User: A histidine on an exposed strand meets my minibinder through both its backbone and its ring. It belongs to the target, a putative nickel-responsive regulator from Euryarchaeota.

Target sequence: MTSVLRFGVSIPPDLLDKFDKIIESEGYESRSEAIRDMVRGYIVKRQWISGEEDAVCTISLVYDHTKRGIAEKITDVEHHHIKEIVTTSHVHLDEENCLEVIIIKGNSEKIRDFARYLLSIKGIKHGDFIIVSTGKGIQ

Starting binder: GYHFEFHILGKENNPAFRRAFRVFQAAVRRKDPRPLRRLLRREENLEVALGILGLLQALRIIDEVEREKRQ

A model of the two together, with the target as the first chain:
């Protein structure tokens, strides 16, 4: 059995209520279970940051794959960043929509430029990115 | 059903990525993220762990899209 430590946090009630509803909808049985997974995810991303590679980013895109050229544009950009990309996942959600999730690591400014370019492609219906960085490139 | 593709663009080809993808596909079919979460908790290779985080994100978005269709 692995030992555990306990700690307390102060959280505004409205924020905590929203958090509780979200983690319940995601199938978590407790705050502790959810928080441990969140902490692990953050640590995993932070442990990849070294040297000039100062960021890890998760990019999510939903696009209409029936429109010509959009999938090819996404693939072309991915190929130009093959050294930085960890994984890509393609899901055909329905007849029109594809989901693309990209994990990329490297230089913070280059990753932000990559993510912004992908989000700017005509035909992207929804997109976001979540970046974790050391802040080295912000000076 | 959904059609899935998982592409490993990187310096290393690791069978653990393929296993993670199979677990992800099962998680989508069963609407149960727990096996994929357990896989993440045991994973010691950081690159594979990042890949699993990406698959968990895809699972979350799929769940959101399905909920929106019911409304």
């Amino acid at each position: 059995m692995t030992s555990v430590l306990r700690f307390g946090v102060s959280i505004p009630p409205d924020l905590l209520d929203k958090f509780d509803k979200i983690i319940e909808s995601e199938g978590y049985e407790s705050r502790s279970e959810a928080i441990r997974d969140m902490v692990r995810g953050y640590i995993v991303k932070r442990q990849w940051i070294s040297g000039e590679e100062d960021a890890v980013c998760t990019i999510s895109l939903v696009y209409d794959h029936t429109k010509r050229g959009i999938a090819e544009k996404i693939t072309d950009v991915e190929h130009h960043h093959i050294k930085e990309i960890v994984t890509t996942s393609h899901v055909h959600l329905d007849e029109e929509n594809c989901l693309e999730v990209i994990i990329i690591k490297g230089n913070s400014e280059k990753i932000r430029d990559f993510a912004r370019y992908l989000l700017s492609i005509k035909g992207i219906k929804h997109g976001d990115f979540i970046i974790v960085s050391t802040g080295k490139g912000i000076q | 059903g959904y059609h899935f593709e998982f592409h490993i663009l990187g310096k290393e080809n690791n069978p653990a990525f393929r296993r993670a993808f199979r677990v992800f596909q099962a998680a989508v079919r069963r609407k149960d993220p727990r096996p994929l979460r357990r896989l993440l908790r045991r994973e010691e290779n950081l690159e594979v762990a990042l890949g699993i985080l990406g698959l968990l994100q895809a699972l979350r978005i799929i769940d959101e899209v399905e909920r929106e269709k019911r409304q």

How do they fit together?

Reply: The structures here are computed, so every effect on binding is a prediction, not a measurement. That histidine is target His92. Binder His3, Glu5 and His7 pair backbones with target His92, His90 and Thr88, while the binder's helices add hydrophobic contacts and salt bridges. Each mutant is compared with the incumbent, the best design so far.

User: Binder Arg41, in the second helix, forms salt bridges with target Glu33 and Asp37 and lies against the like-charged Arg40. Is Arg41Met predicted to bind more or less avidly?

Reply: Less avidly. No reliable pose emerges, but losing the salt bridges probably outweighs any relief from repulsion.

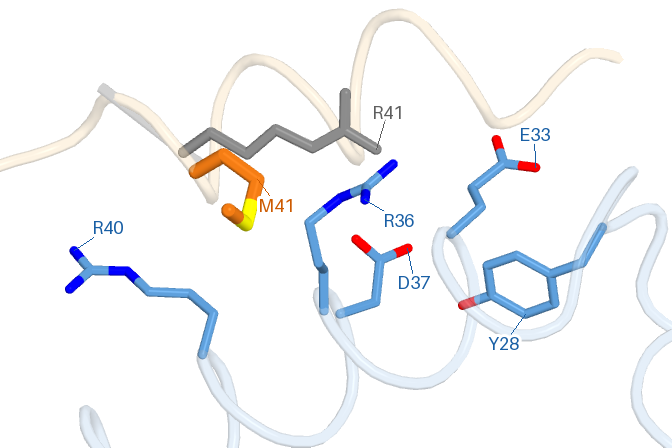
Arg41Met, with the old side chain gray, the new one orange, and target Glu33, Asp37 and Arg40 blue. In every panel, a dashed line is a polar contact in that particular model; some don't hold up in repeat predictions, and the text doesn't count them.

User: In the third helix, binder Ala58 grazes target Leu99 and Val101, and binder Arg60 pairs with target Glu26. Is Ala58Leu with Arg60Asn beneficial, detrimental or neutral?

Reply: Detrimental, by prediction, leaving the placement uncertain. Crowding by leucine or the missing charge could be responsible.

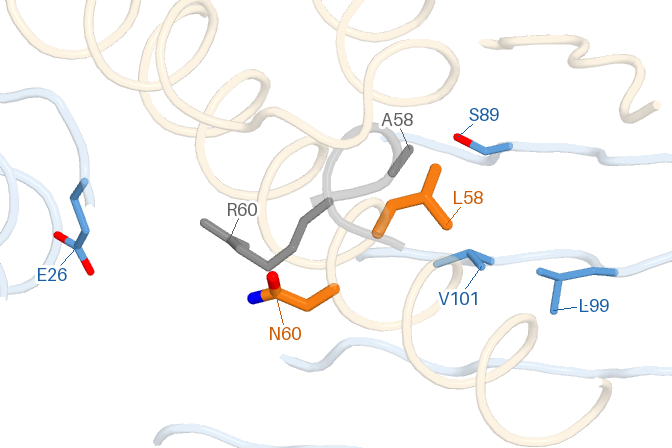
Ala58Leu and Arg60Asn with target Glu26, Leu99 and Val101.

User: What would you anticipate from Phe6Ser, Arg41Tyr and Ile62Trp? Besides Arg41's salt bridges, this involves binder Phe6's contact with target Thr87 and Ser89, and Ile62's with target Val91.

Reply: A predicted decline, without a dependable pose. Lost packing, lost charge and added bulk cannot be separated.

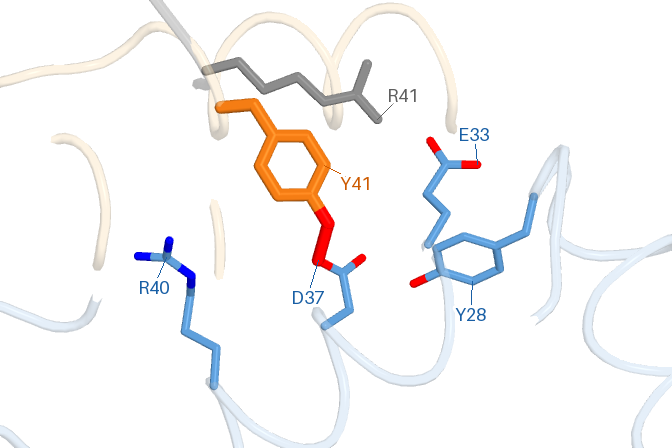
Arg41Tyr with target Glu33, Asp37 and Arg40.

User: Binder Pro33 skims target Glu26, Gly54 skims target Val101 and Ile103, and Lys69 pairs with target Asp94. Does a Pro33Ala, Gly54Ala and Lys69Arg mutant bind more or less tightly?

Reply: Less tightly, in the model. The substitutions look mild, and no trustworthy structure explains their cost.

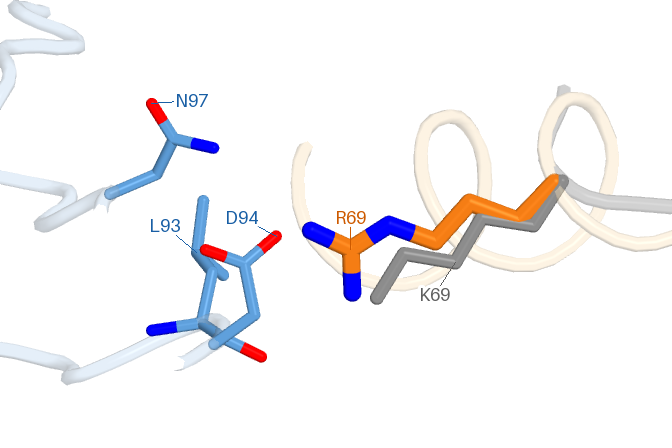
Lys69Arg, overlaid on the earlier pose, with target Asp94 and Asn97.

User: Binder Leu9, in the loop after the strand, touches target Ile82 and Ile85, while Ala58 sits by target Leu99 and Val101. How would you label Leu9Tyr with Ala58Gly?

Reply: Strongly beneficial, as predicted, and this becomes the incumbent. Tyr9 keeps those partners, extends across target Val86, Thr87 and Thr88, and makes a backbone hydrogen bond with Val86. Binder Phe17 and Phe21 also gain packing. The ring may secure the strand's end while glycine lets the helix approach, but neither is tested alone.

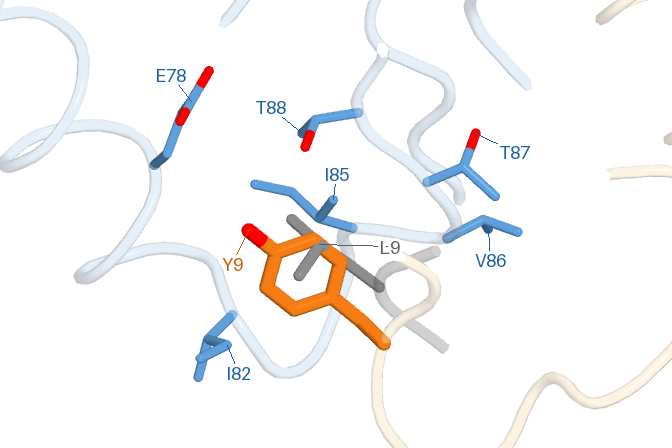
Leu9Tyr with target Ile82, Ile85, Val86 and Thr88.

User: What do you expect from Phe4Met, Tyr9Phe and Arg37Val? Tyr9 holds that patch, binder Phe4 rests on target Val91, and Arg37 hydrogen-bonds to target Tyr28 and the Glu26 backbone.

Reply: A steep predicted decline. Met4 and Phe9 keep their predecessors' contacts, but Val37 disengages and binder Arg41 loses its salt bridges. That suggests a loosened second helix, without clearing the other substitutions.

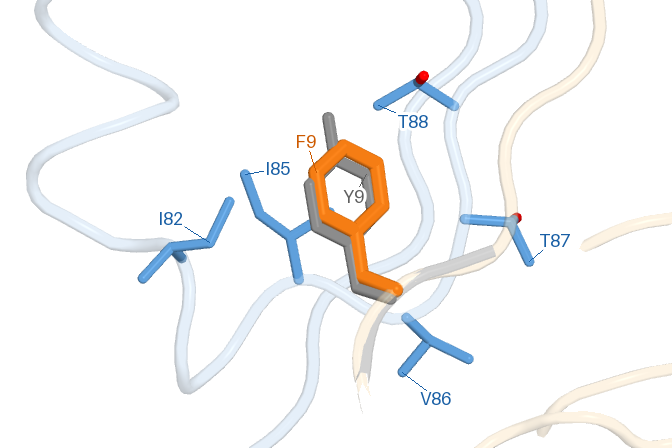
Tyr9Phe with target Ile82, Ile85 and Val86.

User: Lys69Ser replaces the binder's salt-bridge partner for target Asp94. Is binding stronger or weaker?

Reply: Predicted binding is weaker. Serine makes no lasting contact, so the charge pair at this end of the helix appears useful.

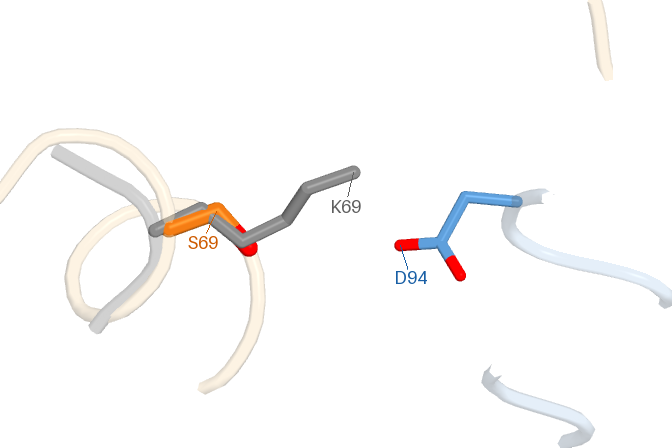
Lys69Ser with target Asp94.

User: Binder Ile61, in the third helix, now lies against target Ser60, Val62 and His126. Is Ile61Phe helpful, harmful or neutral?

Reply: Very helpful in the prediction, and it is carried forward. Phenylalanine keeps those contacts and reaches target Gly127. Fuller coverage of the sheet seems to outweigh the hydrogen bonds that binder Gln57 loses.

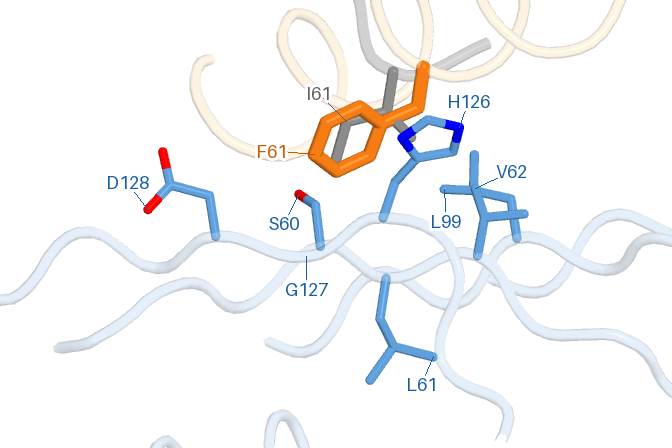
Ile61Phe with target Ser60, Val62, His126 and Gly127.

User: Binder Gly54 hydrogen-bonds through its backbone to target Ser60, and Glu68 bonds to target His126. What should follow from Gly54Asn with Glu68Asn?

Reply: A large drop in computed binding. Asn54 presses on target Val101 instead, and Asn68 loses contact. Position 54 may lack room, while asparagine at 68 may lack reach.

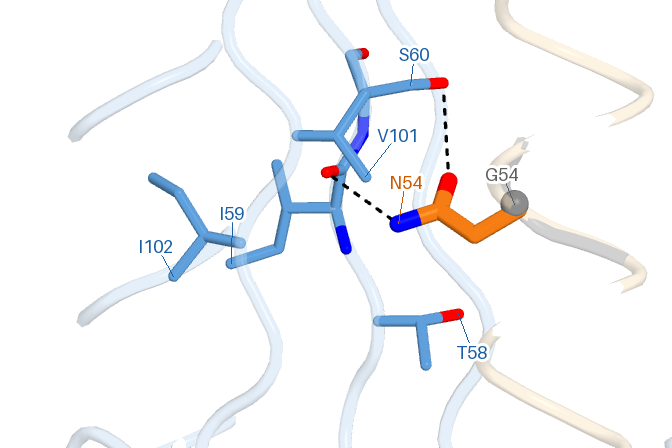
Gly54Asn with target Ser60 and Val101, the old binder overlaid on the new pose.

User: Consider Tyr9Leu, Leu53Ser and Glu68Leu. Binder Tyr9 covers target Ile82 and Ile85 through Thr88, Leu53 brushes target Ile130, and Glu68 bonds to target His126. More avid or less?

Reply: Far less, by prediction. Leu9 retains only target Ile85, Ser53 hardly reaches target Lys45, and leucine at 68 cannot supply the hydrogen bond. Weakening separate anchors together probably explains it.

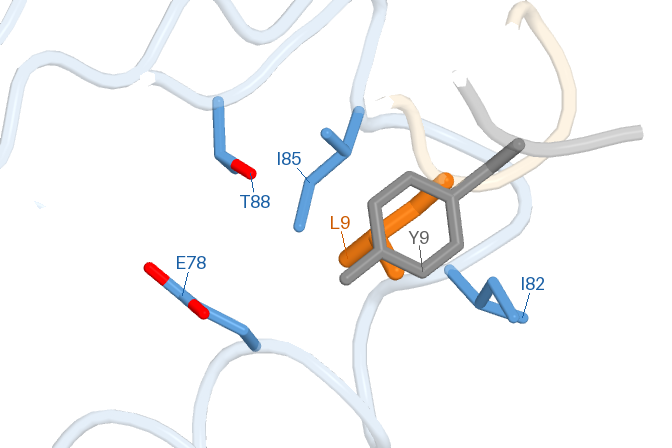
Tyr9Leu with target Ile82 and Ile85, the old binder overlaid on the new pose.

User: Binder Leu50, in the third helix, currently nestles among target Val56, Thr58, Ile130 and Val132. Which label fits Leu50Ala?

Reply: Detrimental, in the model. Alanine touches only Val132 and is presumably too short to fill this largely hydrophobic patch.

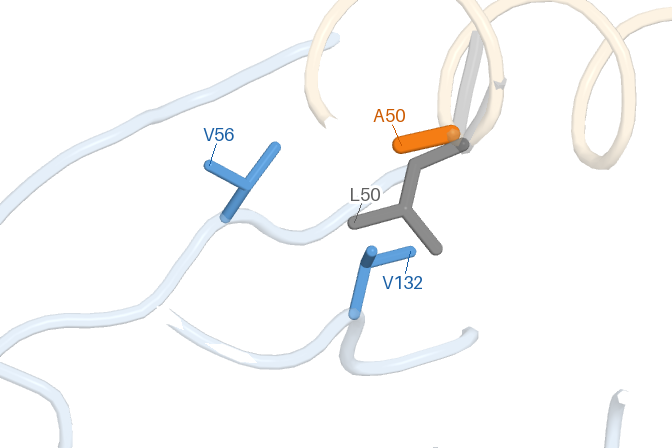
Leu50Ala with target Val56 and Val132, the old binder overlaid on the new pose.

User: Binder Phe21, in the first helix, meets target Ser89, while Gly58 just reaches target Ser60 and Leu99. What do you anticipate for Phe21Tyr with Gly58Tyr?

Reply: A sharp predicted decline, with no settled pose. Both mutants with bulk at 58 fare poorly, suggesting tight space, though each carries another substitution.

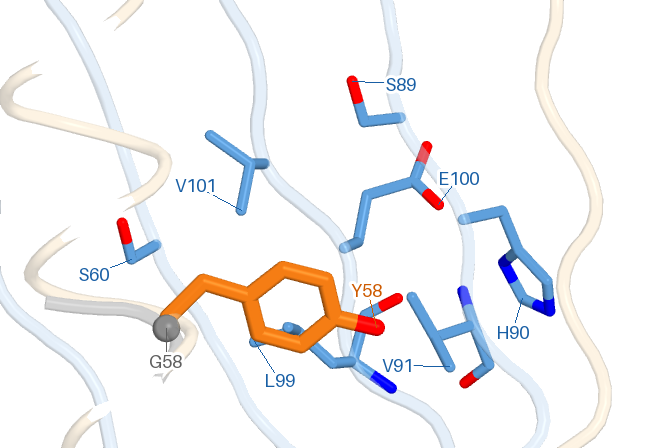
Gly58Tyr, overlaid on the earlier pose, with target Ser60, Leu99 and Val101.

User: Do Gly1Gln, Phe4Val and Gln57Thr tighten or loosen binding? Binder Gly1 grazes target His92, Phe4 covers target Val91, and Gln57 touches target Ser60.

Reply: They are predicted to loosen it greatly. Gln1 has no stable partner, while Val4 and Thr57 keep theirs. Binder Phe6 and Tyr9 lose some packing, so the strand may sit less snugly.

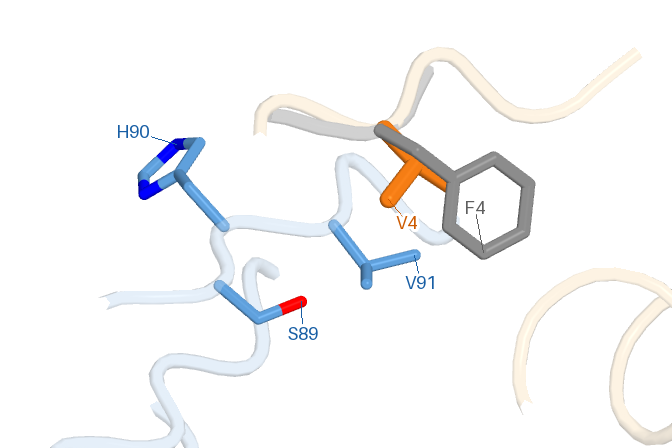
Phe4Val with target Val91, the old binder overlaid on the new pose.

User: Binder Tyr9 and Leu50 occupy their patches around target Ile85 and Val56, and Glu64 leans on target His126. How do you classify Tyr9Pro, Leu50Ile and Glu64Arg together?

Reply: Strongly detrimental, as computed, and the pose is unresolved. Proline lacks a backbone amide hydrogen and could disrupt pairing with target Val86, though the other substitutions may contribute.

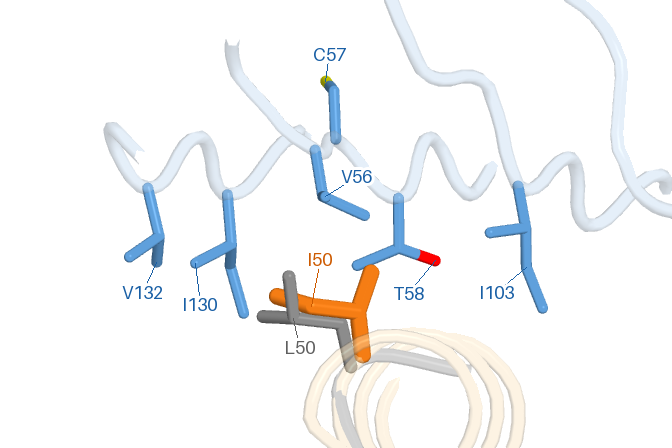
Leu50Ile, overlaid on the earlier pose, with target Val56, Thr58 and Val132.

User: What is the outlook for Phe4Trp with Leu53Phe? Binder Phe4 sits on target Val91, and Leu53 lightly touches target Ile130.

Reply: A large predicted decline. The bigger side chains may not fit, but there is no reliable structure to confirm that.

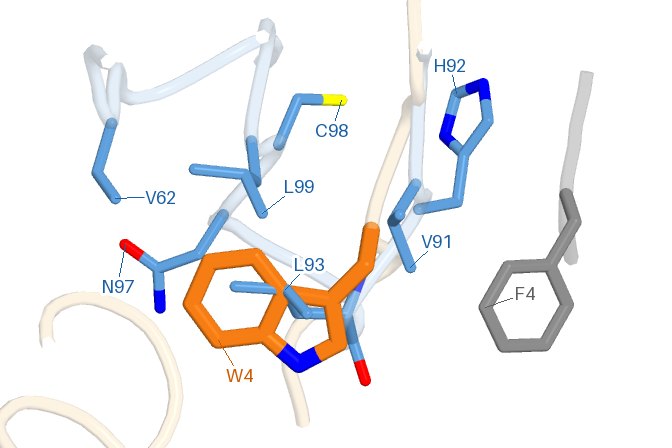
Phe4Trp, overlaid on the earlier pose, with target Val91, Leu93 and Leu99.

User: Binder Gly10, in the loop, has no steady partner, while Leu50 contacts target Val56, Thr58, Ile130 and Val132. Does Gly10Ser with Leu50Val bind more or less avidly?

Reply: About equally, by prediction, so the incumbent stays. Ser10 makes a backbone hydrogen bond with target Val86, Val50 trades target Ile130 for Cys57, and binder Gln57 regains hydrogen bonds. Extra contacts need not mean better modelled binding.

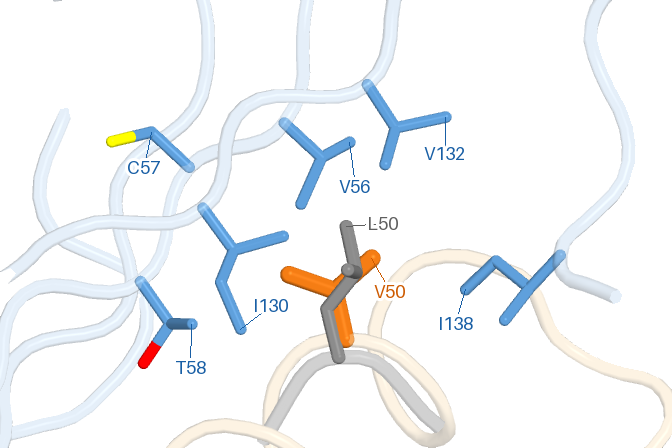
Leu50Val with target Val56, Cys57, Thr58 and Val132.

User: Lys69Arg, alone this time, changes the binder residue paired with target Asp94. Beneficial, detrimental or neutral?

Reply: Detrimental, in the prediction. Arginine keeps the salt bridge and adds packing against Asp94, so the contacts do not explain the result.

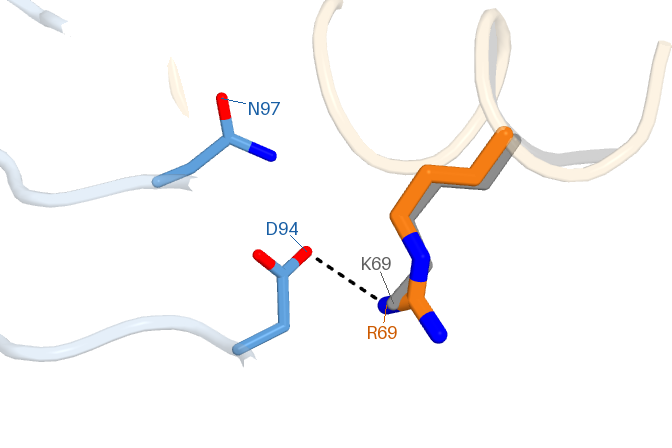
Lys69Arg with target Asp94 and Asn97, the old binder overlaid on the new pose.

User: Binder Phe61 covers target Ser60, Val62, His126 and Gly127. What would you expect of Phe61Met?

Reply: Essentially no predicted change, and Phe61 stays. Methionine covers the same residues plus target Asp128, suggesting that hydrophobic reach matters more than aromaticity.

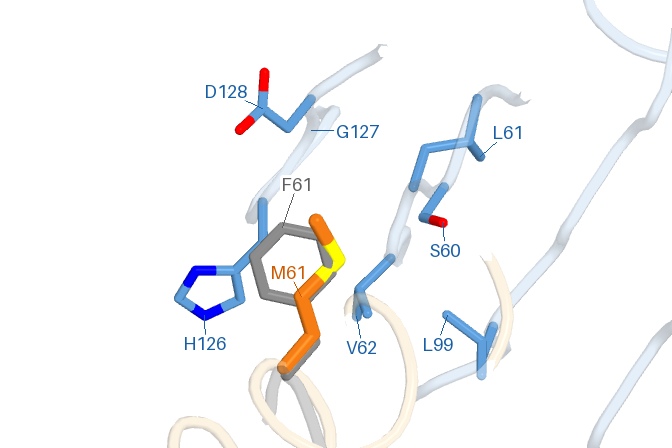
Phe61Met with target Ser60, Val62, His126 and Asp128.

User: Binder Gly10 and Asn14 lack stable partners, while Phe17, in the first helix, contacts target Val86, Thr87 and Ile103. Is binding stronger or weaker with Gly10Ser, Asn14Val and Phe17His?

Reply: Stronger, as modelled, making this the incumbent. Ser10 and binder Glu47 gain packing against target Val86, His17 keeps target Val86 and Thr87, and Val14 stays clear. Binder Tyr9 loses target Thr87 and Thr88. A better fit around Val86 is plausible, but no single substitution can take the credit.

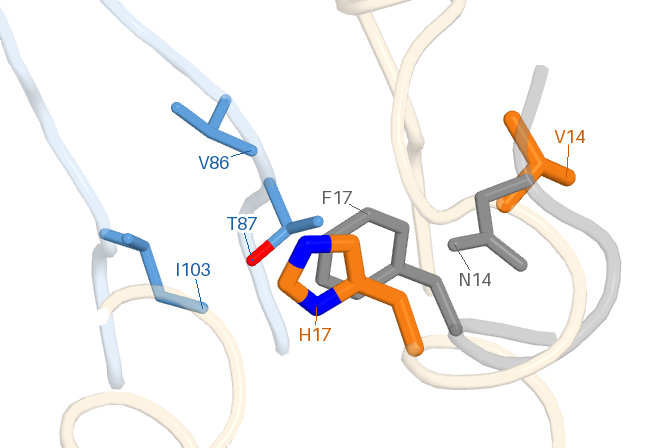
Phe17His and Asn14Val with target Val86, Thr87 and Ile103.

User: Which design ranks highest overall?

Reply: That last mutant, predicted to bind far better than the start, with a confidently modelled interface. It carries Leu9Tyr, Gly10Ser, Asn14Val, Phe17His, Ala58Gly and Ile61Phe.

Final sequence: GYHFEFHIYSKENVPAHRRAFRVFQAAVRRKDPRPLRRLLRREENLEVALGILGLLQGLRFIDEVEREKRQ

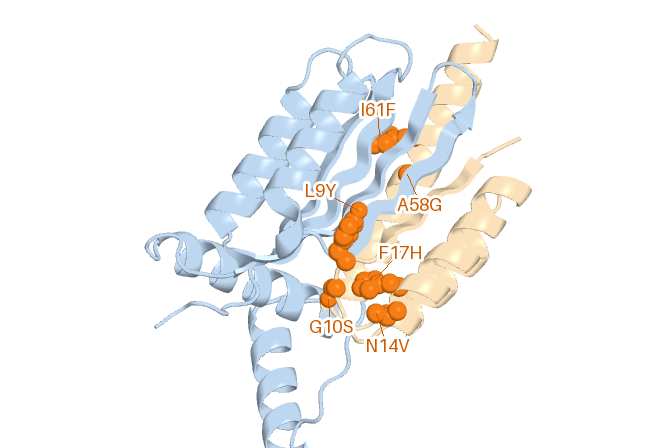
The final complex, with the target pale blue, the binder pale orange and side chains differing from the start as orange spheres.

User: What does this target want from a binder?

Reply: The predictions favor a binder strand paired along target Val86 to His92, with phenylalanines at 4 and 6 and tyrosine at 9, although those preferences come from combined substitutions.

On the binder's third helix, single substitutions support a hydrophobic side chain larger than alanine at 50, phenylalanine or methionine at 61 against target Val62 and His126, and lysine at 69 facing target Asp94. More tentatively, the predictions favor glycine at 54 and 58 and a hydrogen-bonding glutamate at 68.

They disfavor serine or arginine at binder position 69, and combinations that put proline at 9, tryptophan at 4, or bulk where the helix lies closest to the target's sheet.